# Editing a minibinder against a DUF952 domain-containing protein

The target is a DUF952 domain-containing protein.

Target sequence: MPVIYHITSCNEWEAAFAKGSYAAPSLETEGFIHCCTRSQVQGVLQRYFKGATDLVLLEIATEKIQSRLVYEWSPAGADEFPHIYGPINTDAVISTGSPFNL

Starting minibinder sequence: EKHFAENAGDGYFANLSEETRKAILEVAKKMAKGEIKSKTQTITVNGKTYTIELVSMSEVEIEKNGKTYIRYTFLVKDENGEPLFDLYLYYLK

Predicted structure:
């Protein structure tokens, strides 16, 4: 089953789980939710989450995502990254854990 | 703005001073509007230098309202040319 990942705060995930829908702030400011492949997780963690605590890594089944998934080139990341153009239904998240233990 | 800062994944831009964020956005807006013709602009704010590169322009549909936008994608680099973050501007088509 193909999967992608998203790093967020424990508090944001808890609120999303209670609501049944996850909408990262980037959806409003950038038009999509930033995701990454398994191999990209460490780079995203180091580049954007240095020193952060209370993070959760969402493992998301791509076939269960209701919003549009597009892989797009990120100049800053120098790679293609999965982007989700809409909220993520929380039943697409098949596991959660620490991004530091991946 | 504060909304961008609450995105735990986008830390670099959100951690810039408000003055620096505004300066970068103003240049990027002028580049998108064609008021600055160069694809690359360098600015210095509070002694730190940023290079803003317009990388692409594309159409995107935002499902929230079903409208199509023109998205301008910028790469922002430091004084050594190291990538810092992507910046996106959206204009209704």
């Amino acid at each position: 089953m193909p999967v992608i990942y998203h790093i967020t705060s424990c508090n944001e995930w808890e609120a999303a789980f209670a609501k049944g829908s996850y909408a990262a702030p980037s959806l409003e400011t950038e038009g999509f939710i930033h995701c990454c492949t398994r191999s990209q997780v460490q780079g995203v963690l180091q580049r954007y989450f240095k020193g952060a605590t209370d993070l959760v890594l969402l493992e998301i089944a791509t076939e269960k995502i209701q919003s549009r998934l597009v892989y797009e080139w990120s100049p800053a990341g120098a790679d293609e990254f999965p982007h989700i153009y809409g909220p993520i239904n929380t039943d697409a998240v098949i596991s959660t854990g620490s991004p530091f233990n991946l | 703005e504060k909304h961008f800062a609450e995105n735990a994944g986008d830390g670099y831009f959100a951690n810039l001073s408000e003055e620096t964020r505004k300066a970068i956005l103003e240049v990027a807006k002028k580049m998108a509007k064609g008021e600055i013709k160069s694809k690359t602009q360098t600015i210095t704010v509070n002694g730190k230098t940023y290079t803003i590169e317009l990388v692409s322009m594309s159409e995107v549909e935002i499902e929230k309202n079903g409208k199509t936008y023109i998205r301008y994608t910028f790469l922002v680099k430091d004084e050594n040319g190291e990538p810092l973050f992507d910046l996106y501007l959206y204009y209704l088509k």

All structures and binding changes described here are computational predictions, not experimental observations.

## Step 1: D to N at position 10

Changing D to N at position 10 is predicted to be neutral. In the starting binder, this loop aspartate lies near the target's E30, another negative charge. Asparagine removes that pairing and rests against target Y48, but relieving the apparent repulsion brings no clear gain. The starting design remains the current lead.

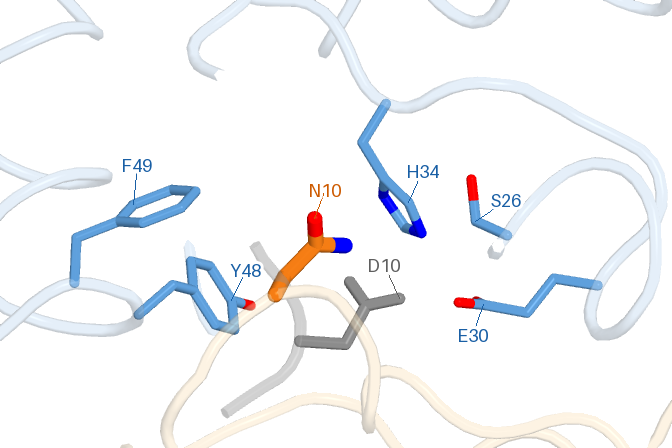
D to N at position 10, with the old side chain in gray, the new one in orange and target residues, including E30 and Y48, in blue. Throughout, dashed lines are the polar contacts of just the one model drawn; only those that persist from model to model count as bonds in the text.

## Step 2: L to P at position 75

With L to P at position 75, the modelled interface deteriorates sharply. The binder's L75, in strand 3, lies against target P75 and A76, whereas the variant cannot be placed reliably on the target. Proline lacks a backbone amide hydrogen and probably distorts the strand as well as removing leucine's packing. Leucine stays.

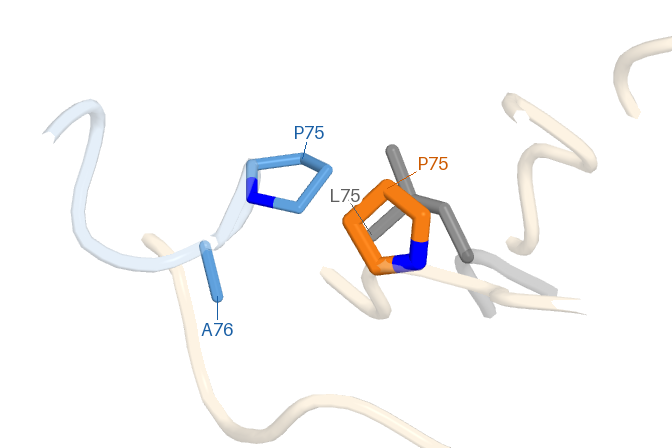
L to P at binder position 75, beside target P75 and A76.

## Step 3: D to N at position 10 and E to F at position 61

Together, D to N at position 10 and E to F at position 61 are predicted to improve binding greatly. Binder N10 again trades proximity to target E30 for packing against Y48. In strand 2, binder E61 makes a backbone hydrogen bond to target R68, while its replacement only grazes R68 and Y85.

Since the asparagine alone is neutral, the gain seems to require F61, by itself or in combination. Shedding negative charge may help near the target's glutamates, but the contacts do not explain so large an effect. Both edits enter the current lead.

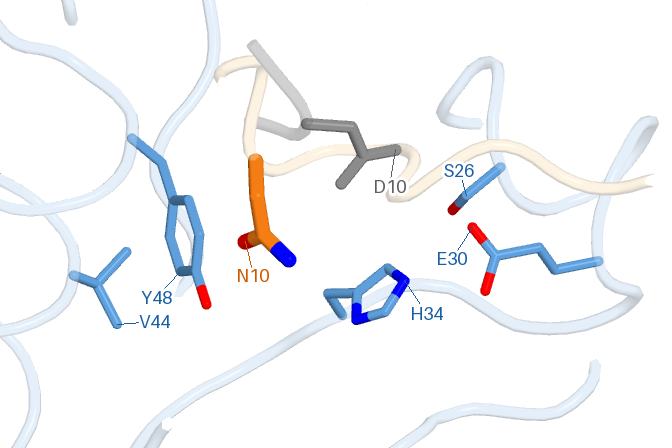
D to N at position 10, with target residues including E30, H34 and Y48.

## Step 4: D to M at position 86

The calculation strongly disfavors D to M at position 86. Binder D86, in strand 4, hydrogen bonds to target S74 and the backbone of A76 while fitting against both. Methionine is longer and cannot reproduce those polar interactions, which may be why the variant has no dependable binding arrangement. The edit is dropped.

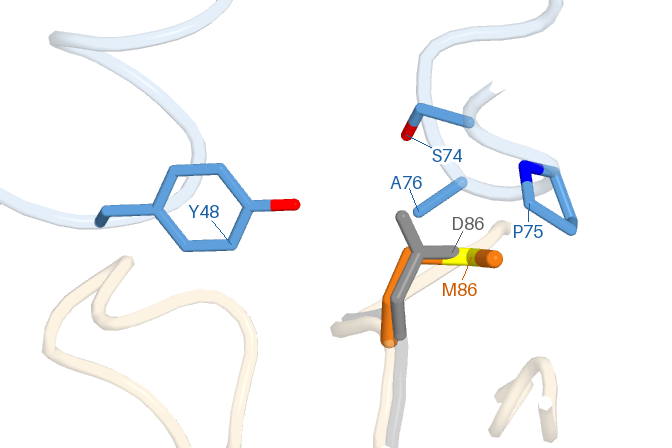
D to M at position 86, with the variant overlaid on the earlier pose near target S74, P75 and A76.

## Step 5: Y to L at position 12

The design with Y to L at position 12 ranks higher. The binder's loop tyrosine only brushes target R47 and Y48, whereas leucine settles against R47. A smaller, branched side chain may fit more easily along the nonpolar part of that arginine. L12 joins the current lead.

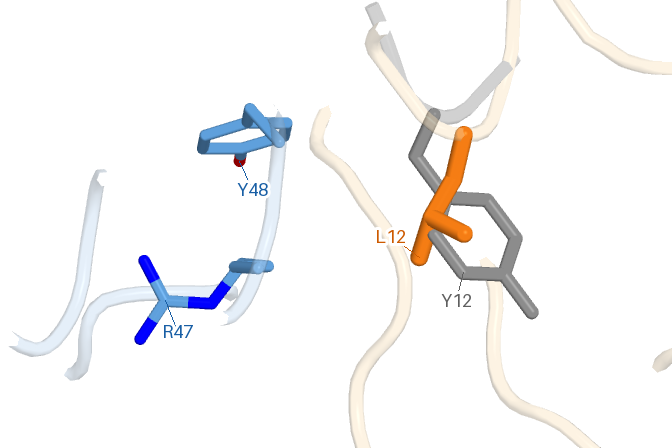
Y to L at position 12, next to target R47 and Y48.

## Step 6: R to Q at position 71 and L to M at position 84

Combining R to Q at position 71 with L to M at position 84 is predicted to impair binding. Binder R71, in strand 3, forms a salt bridge with target E72 and a hydrogen bond to Y85; glutamine keeps only the hydrogen bond. The salt bridge from binder E63 to target R68 also disappears. In strand 4, either residue at position 84 scarcely reaches target R47 and Y48.

The lost charge pairs are a plausible cause, although the edits are not separated. Neither is kept.

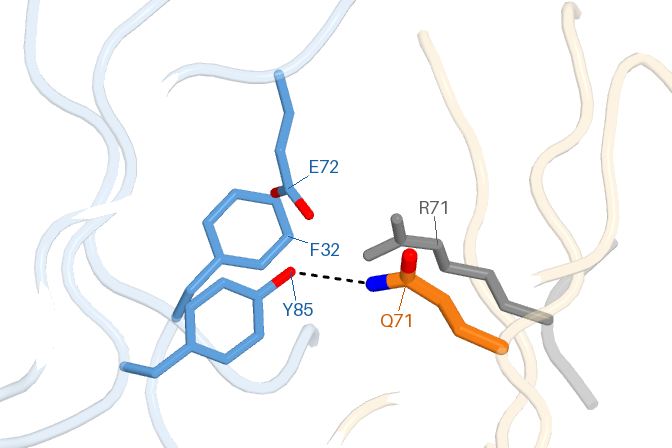
R to Q at position 71, among target F32, E72 and Y85.

## Step 7: E to I at position 6 and A to L at position 8

E to I at position 6 and A to L at position 8 are jointly predicted to be highly deleterious. Both sit in a binder loop. Position 6 exchanges a glancing contact with target T29 for one with E30, and position 8 has no persistent partner before or after. These contacts do not account for the decline, and the pair is discarded.

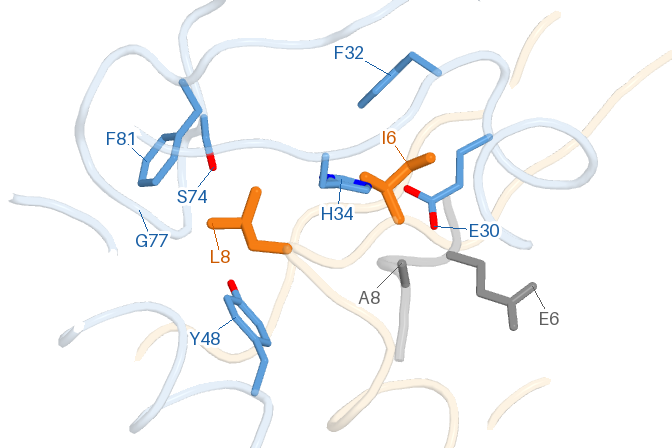
E to I at position 6 and A to L at position 8, with the old binder overlaid on the new pose and target residues including E30, F32 and Y48.

## Step 8: I to L at position 62

The modelled interface improves with I to L at position 62. Both side chains pack from strand 2 against target G31 and Y85, so no new partner explains the gain. Moving the branch point one carbon outward may allow a more comfortable fit. This variant becomes the current lead.

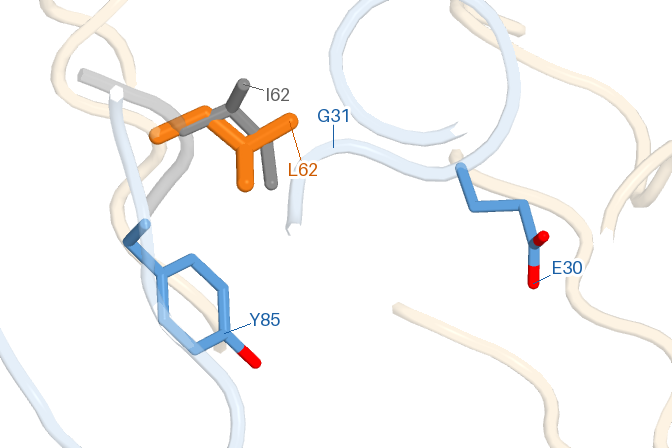
I to L at position 62, beside target E30, G31 and Y85.

## Step 9: N to L at position 10 and E to F at position 63

A variant carrying N to L at position 10 and E to F at position 63 ranks far lower. Binder L10 has looser contact with target Y48 than N10 does. At loop position 63, phenylalanine still lies against target R68 but cannot form glutamate's salt bridge. Binder V60 also loses its packing against target Y85. The missing charge pair may matter, though this step alone cannot apportion the loss. Both edits are rejected.

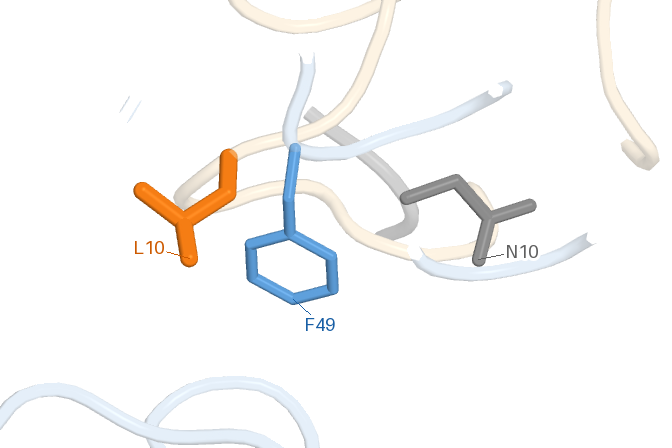
N to L at position 10, with the old binder superimposed on the new pose and target F49 shown.

## Step 10: D to M at position 86

Applied to the current lead, D to M at position 86 is predicted to impair binding severely. Binder D86 here nestles against target S74, P75 and A76, hydrogen bonding to S74 and the A76 backbone. Methionine again leaves the binder's placement uncertain. The same result in two backgrounds suggests that this site needs a short hydrogen bond acceptor, and D86 stays.

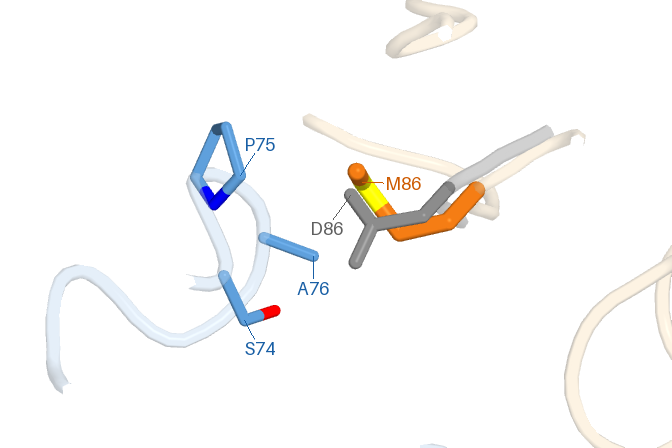
D to M at position 86, alongside target S74, P75 and A76.

## Step 11: K to R at position 64

K to R at position 64 leaves the ranking essentially unchanged. Either loop residue forms a salt bridge with target E28. Arginine adds packing against target L27, while binder L62 loses contact with target G31, so the changes may offset each other. The current lead keeps lysine.

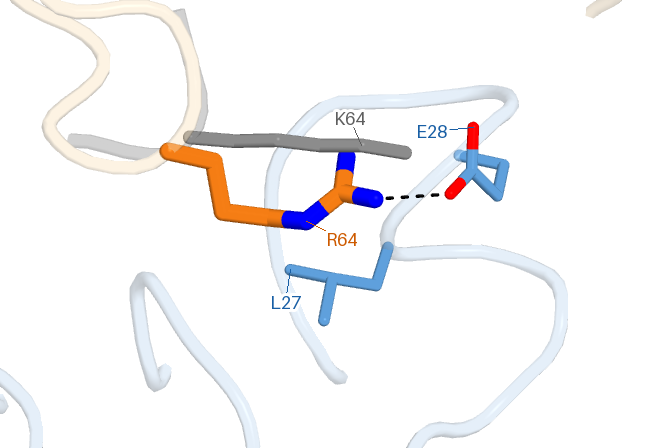
K to R at position 64, near target L27 and E28.

## Step 12: N to K at position 7 and K to H at position 64

The calculation disfavors N to K at position 7 paired with K to H at position 64. Binder loop position 7 stays peripheral, skimming target T29 and E30 before and only T29 afterward. H64 gives up the salt bridge to target E28 and merely brushes G31, while binder V60 loses its packing on target Y85. Histidine, shorter and mostly uncharged, is probably a poor substitute for lysine, although either edit could contribute. Neither is carried forward.

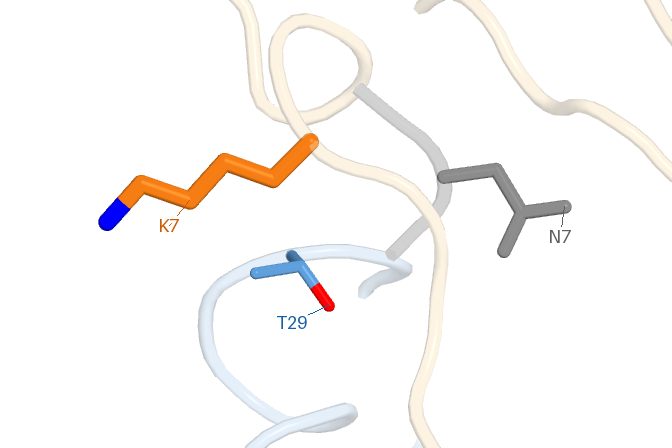
N to K at position 7 near target T29, with the old binder overlaid on the new pose.

## Step 13: T to M at position 73

With T to M at position 73, the design ranks much lower. Both residues pack from strand 3 against target P75, so the contacts leave the drop unexplained. One possibility is that compact, beta-branched threonine suits the strand and the available space better than long, flexible methionine. Threonine is retained.

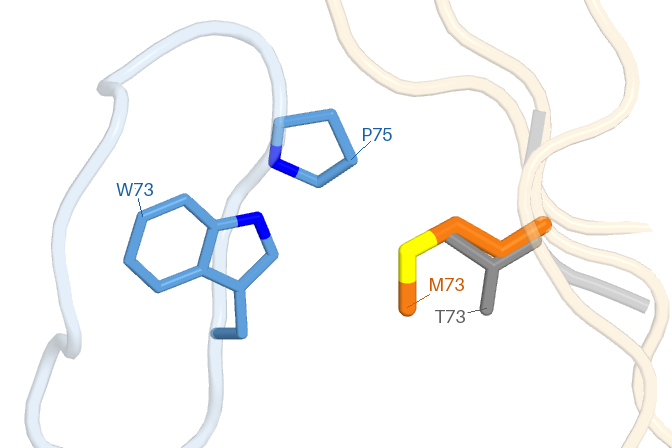
T to M at binder position 73, beside target W73 and P75.

## Step 14: K to R at position 33

The predicted effect of K to R at position 33 is neutral. This position in the binder's first helix has no lasting target contact with either side chain. An exchange that preserves charge away from the interface would be expected to matter little. The current lead is unchanged.

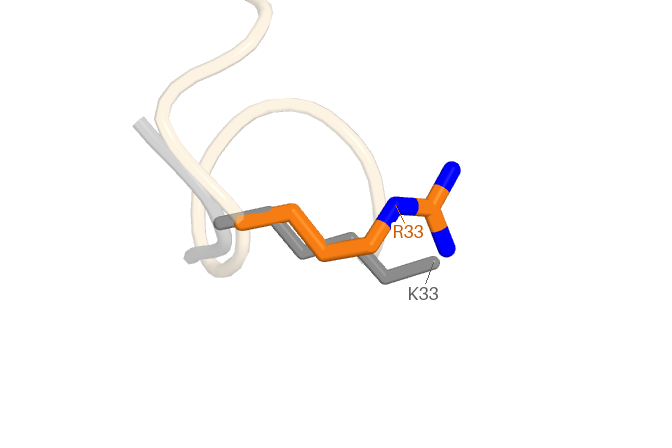
K to R at position 33, with no target residue near enough to be drawn.

## Step 15: N to L at position 10

On its own, N to L at position 10 ranks about level with the current lead. The binder loop's packing against target Y48 dwindles to a light touch, apparently at little cost. This points to E to F at position 63, alone or in combination, as the source of the large loss in step 9. N10 is kept.

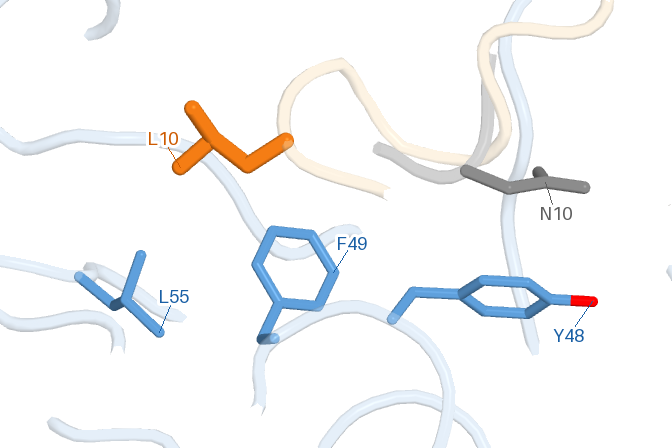
N to L at position 10, with the old binder placed on the new pose and target Y48, F49 and L55 shown.

## Step 16: R to I at position 71

R to I at position 71 is predicted to be strongly deleterious. Isoleucine can supply neither arginine's salt bridge to target E72 nor its hydrogen bond to Y85, and no trustworthy complex emerges. Together with step 6, this suggests that the strand 3 site needs a long, positively charged side chain. Arginine remains.

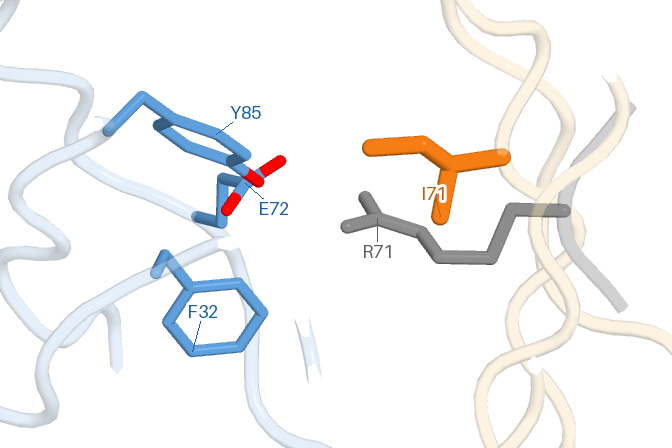
R to I at position 71, with target F32, E72 and Y85.

## Step 17: Y to K at position 90

The modelled interface deteriorates greatly with Y to K at position 90. Binder Y90, in strand 4, lies against target E30 and hydrogen bonds to its backbone. Lysine instead bonds to the backbone of target E28 and T29 and packs against T29 and E30.

The binder also shifts: its F61 loses a backbone hydrogen bond to target R68, its L62 no longer packs against target Y85, and its E63 loses packing against R68. The new local bonds apparently cannot compensate, and the edit is discarded.

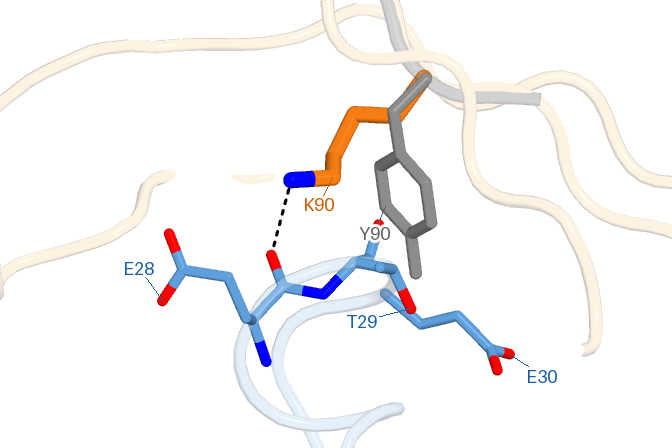
Y to K at position 90 near target E28, T29 and E30, with the old binder overlaid on the new pose.

## Step 18: P to F at position 83

P to F at position 83 is heavily disfavored by the calculation. The binder's loop proline rests against target A76 and makes a backbone hydrogen bond to R47. With phenylalanine, the binding geometry is unresolved. The larger ring may crowd the site, or the loop may depend on proline's rigidity. Proline stays.

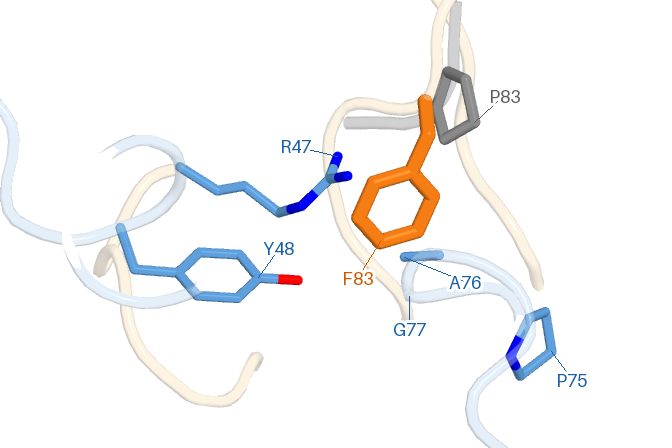
P to F at position 83, with the variant overlaid on the earlier pose near target residues including R47 and A76.

## The resulting design

The best design is the lead from step 8, which ranks far higher than the start and has a confidently predicted interface. It carries D to N at position 10, Y to L at position 12, E to F at position 61 and I to L at position 62.

Final sequence: EKHFAENAGNGLFANLSEETRKAILEVAKKMAKGEIKSKTQTITVNGKTYTIELVSMSEVFLEKNGKTYIRYTFLVKDENGEPLFDLYLYYLK

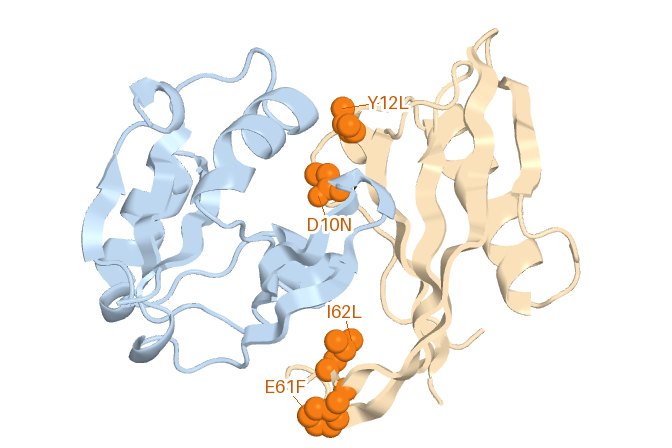
The final complex, with the target in pale blue, the binder in pale orange and side chains that differ from the start as orange spheres.

## What this target wants from a binder

Around target S74, P75 and A76, the predictions favor a hydrogen-bonding aspartate at binder position 86, with close packing from V55, T73, L75 and P83. They also favor complementary charges: binder R71 opposite target E72, binder E63 opposite target R68, and lysine or arginine at position 64 opposite target E28.

Aromatic residues cover another part of the modelled interface, with binder Y90 on target E30 and binder Y88, untested here, on target F32. Leucine is preferred at position 62, against target G31 and Y85, and at position 12, which lies against target Y48 in the final complex. Phenylalanine at position 61 is favored alongside N10, although position 10 itself is tolerant.

The predictions argue against proline at strand position 75, methionine at 73 or 86, phenylalanine at 83, lysine at 90, and the paired hydrophobic edits at 6 and 8. They also disfavor every tested variant that gives up one of the salt bridges.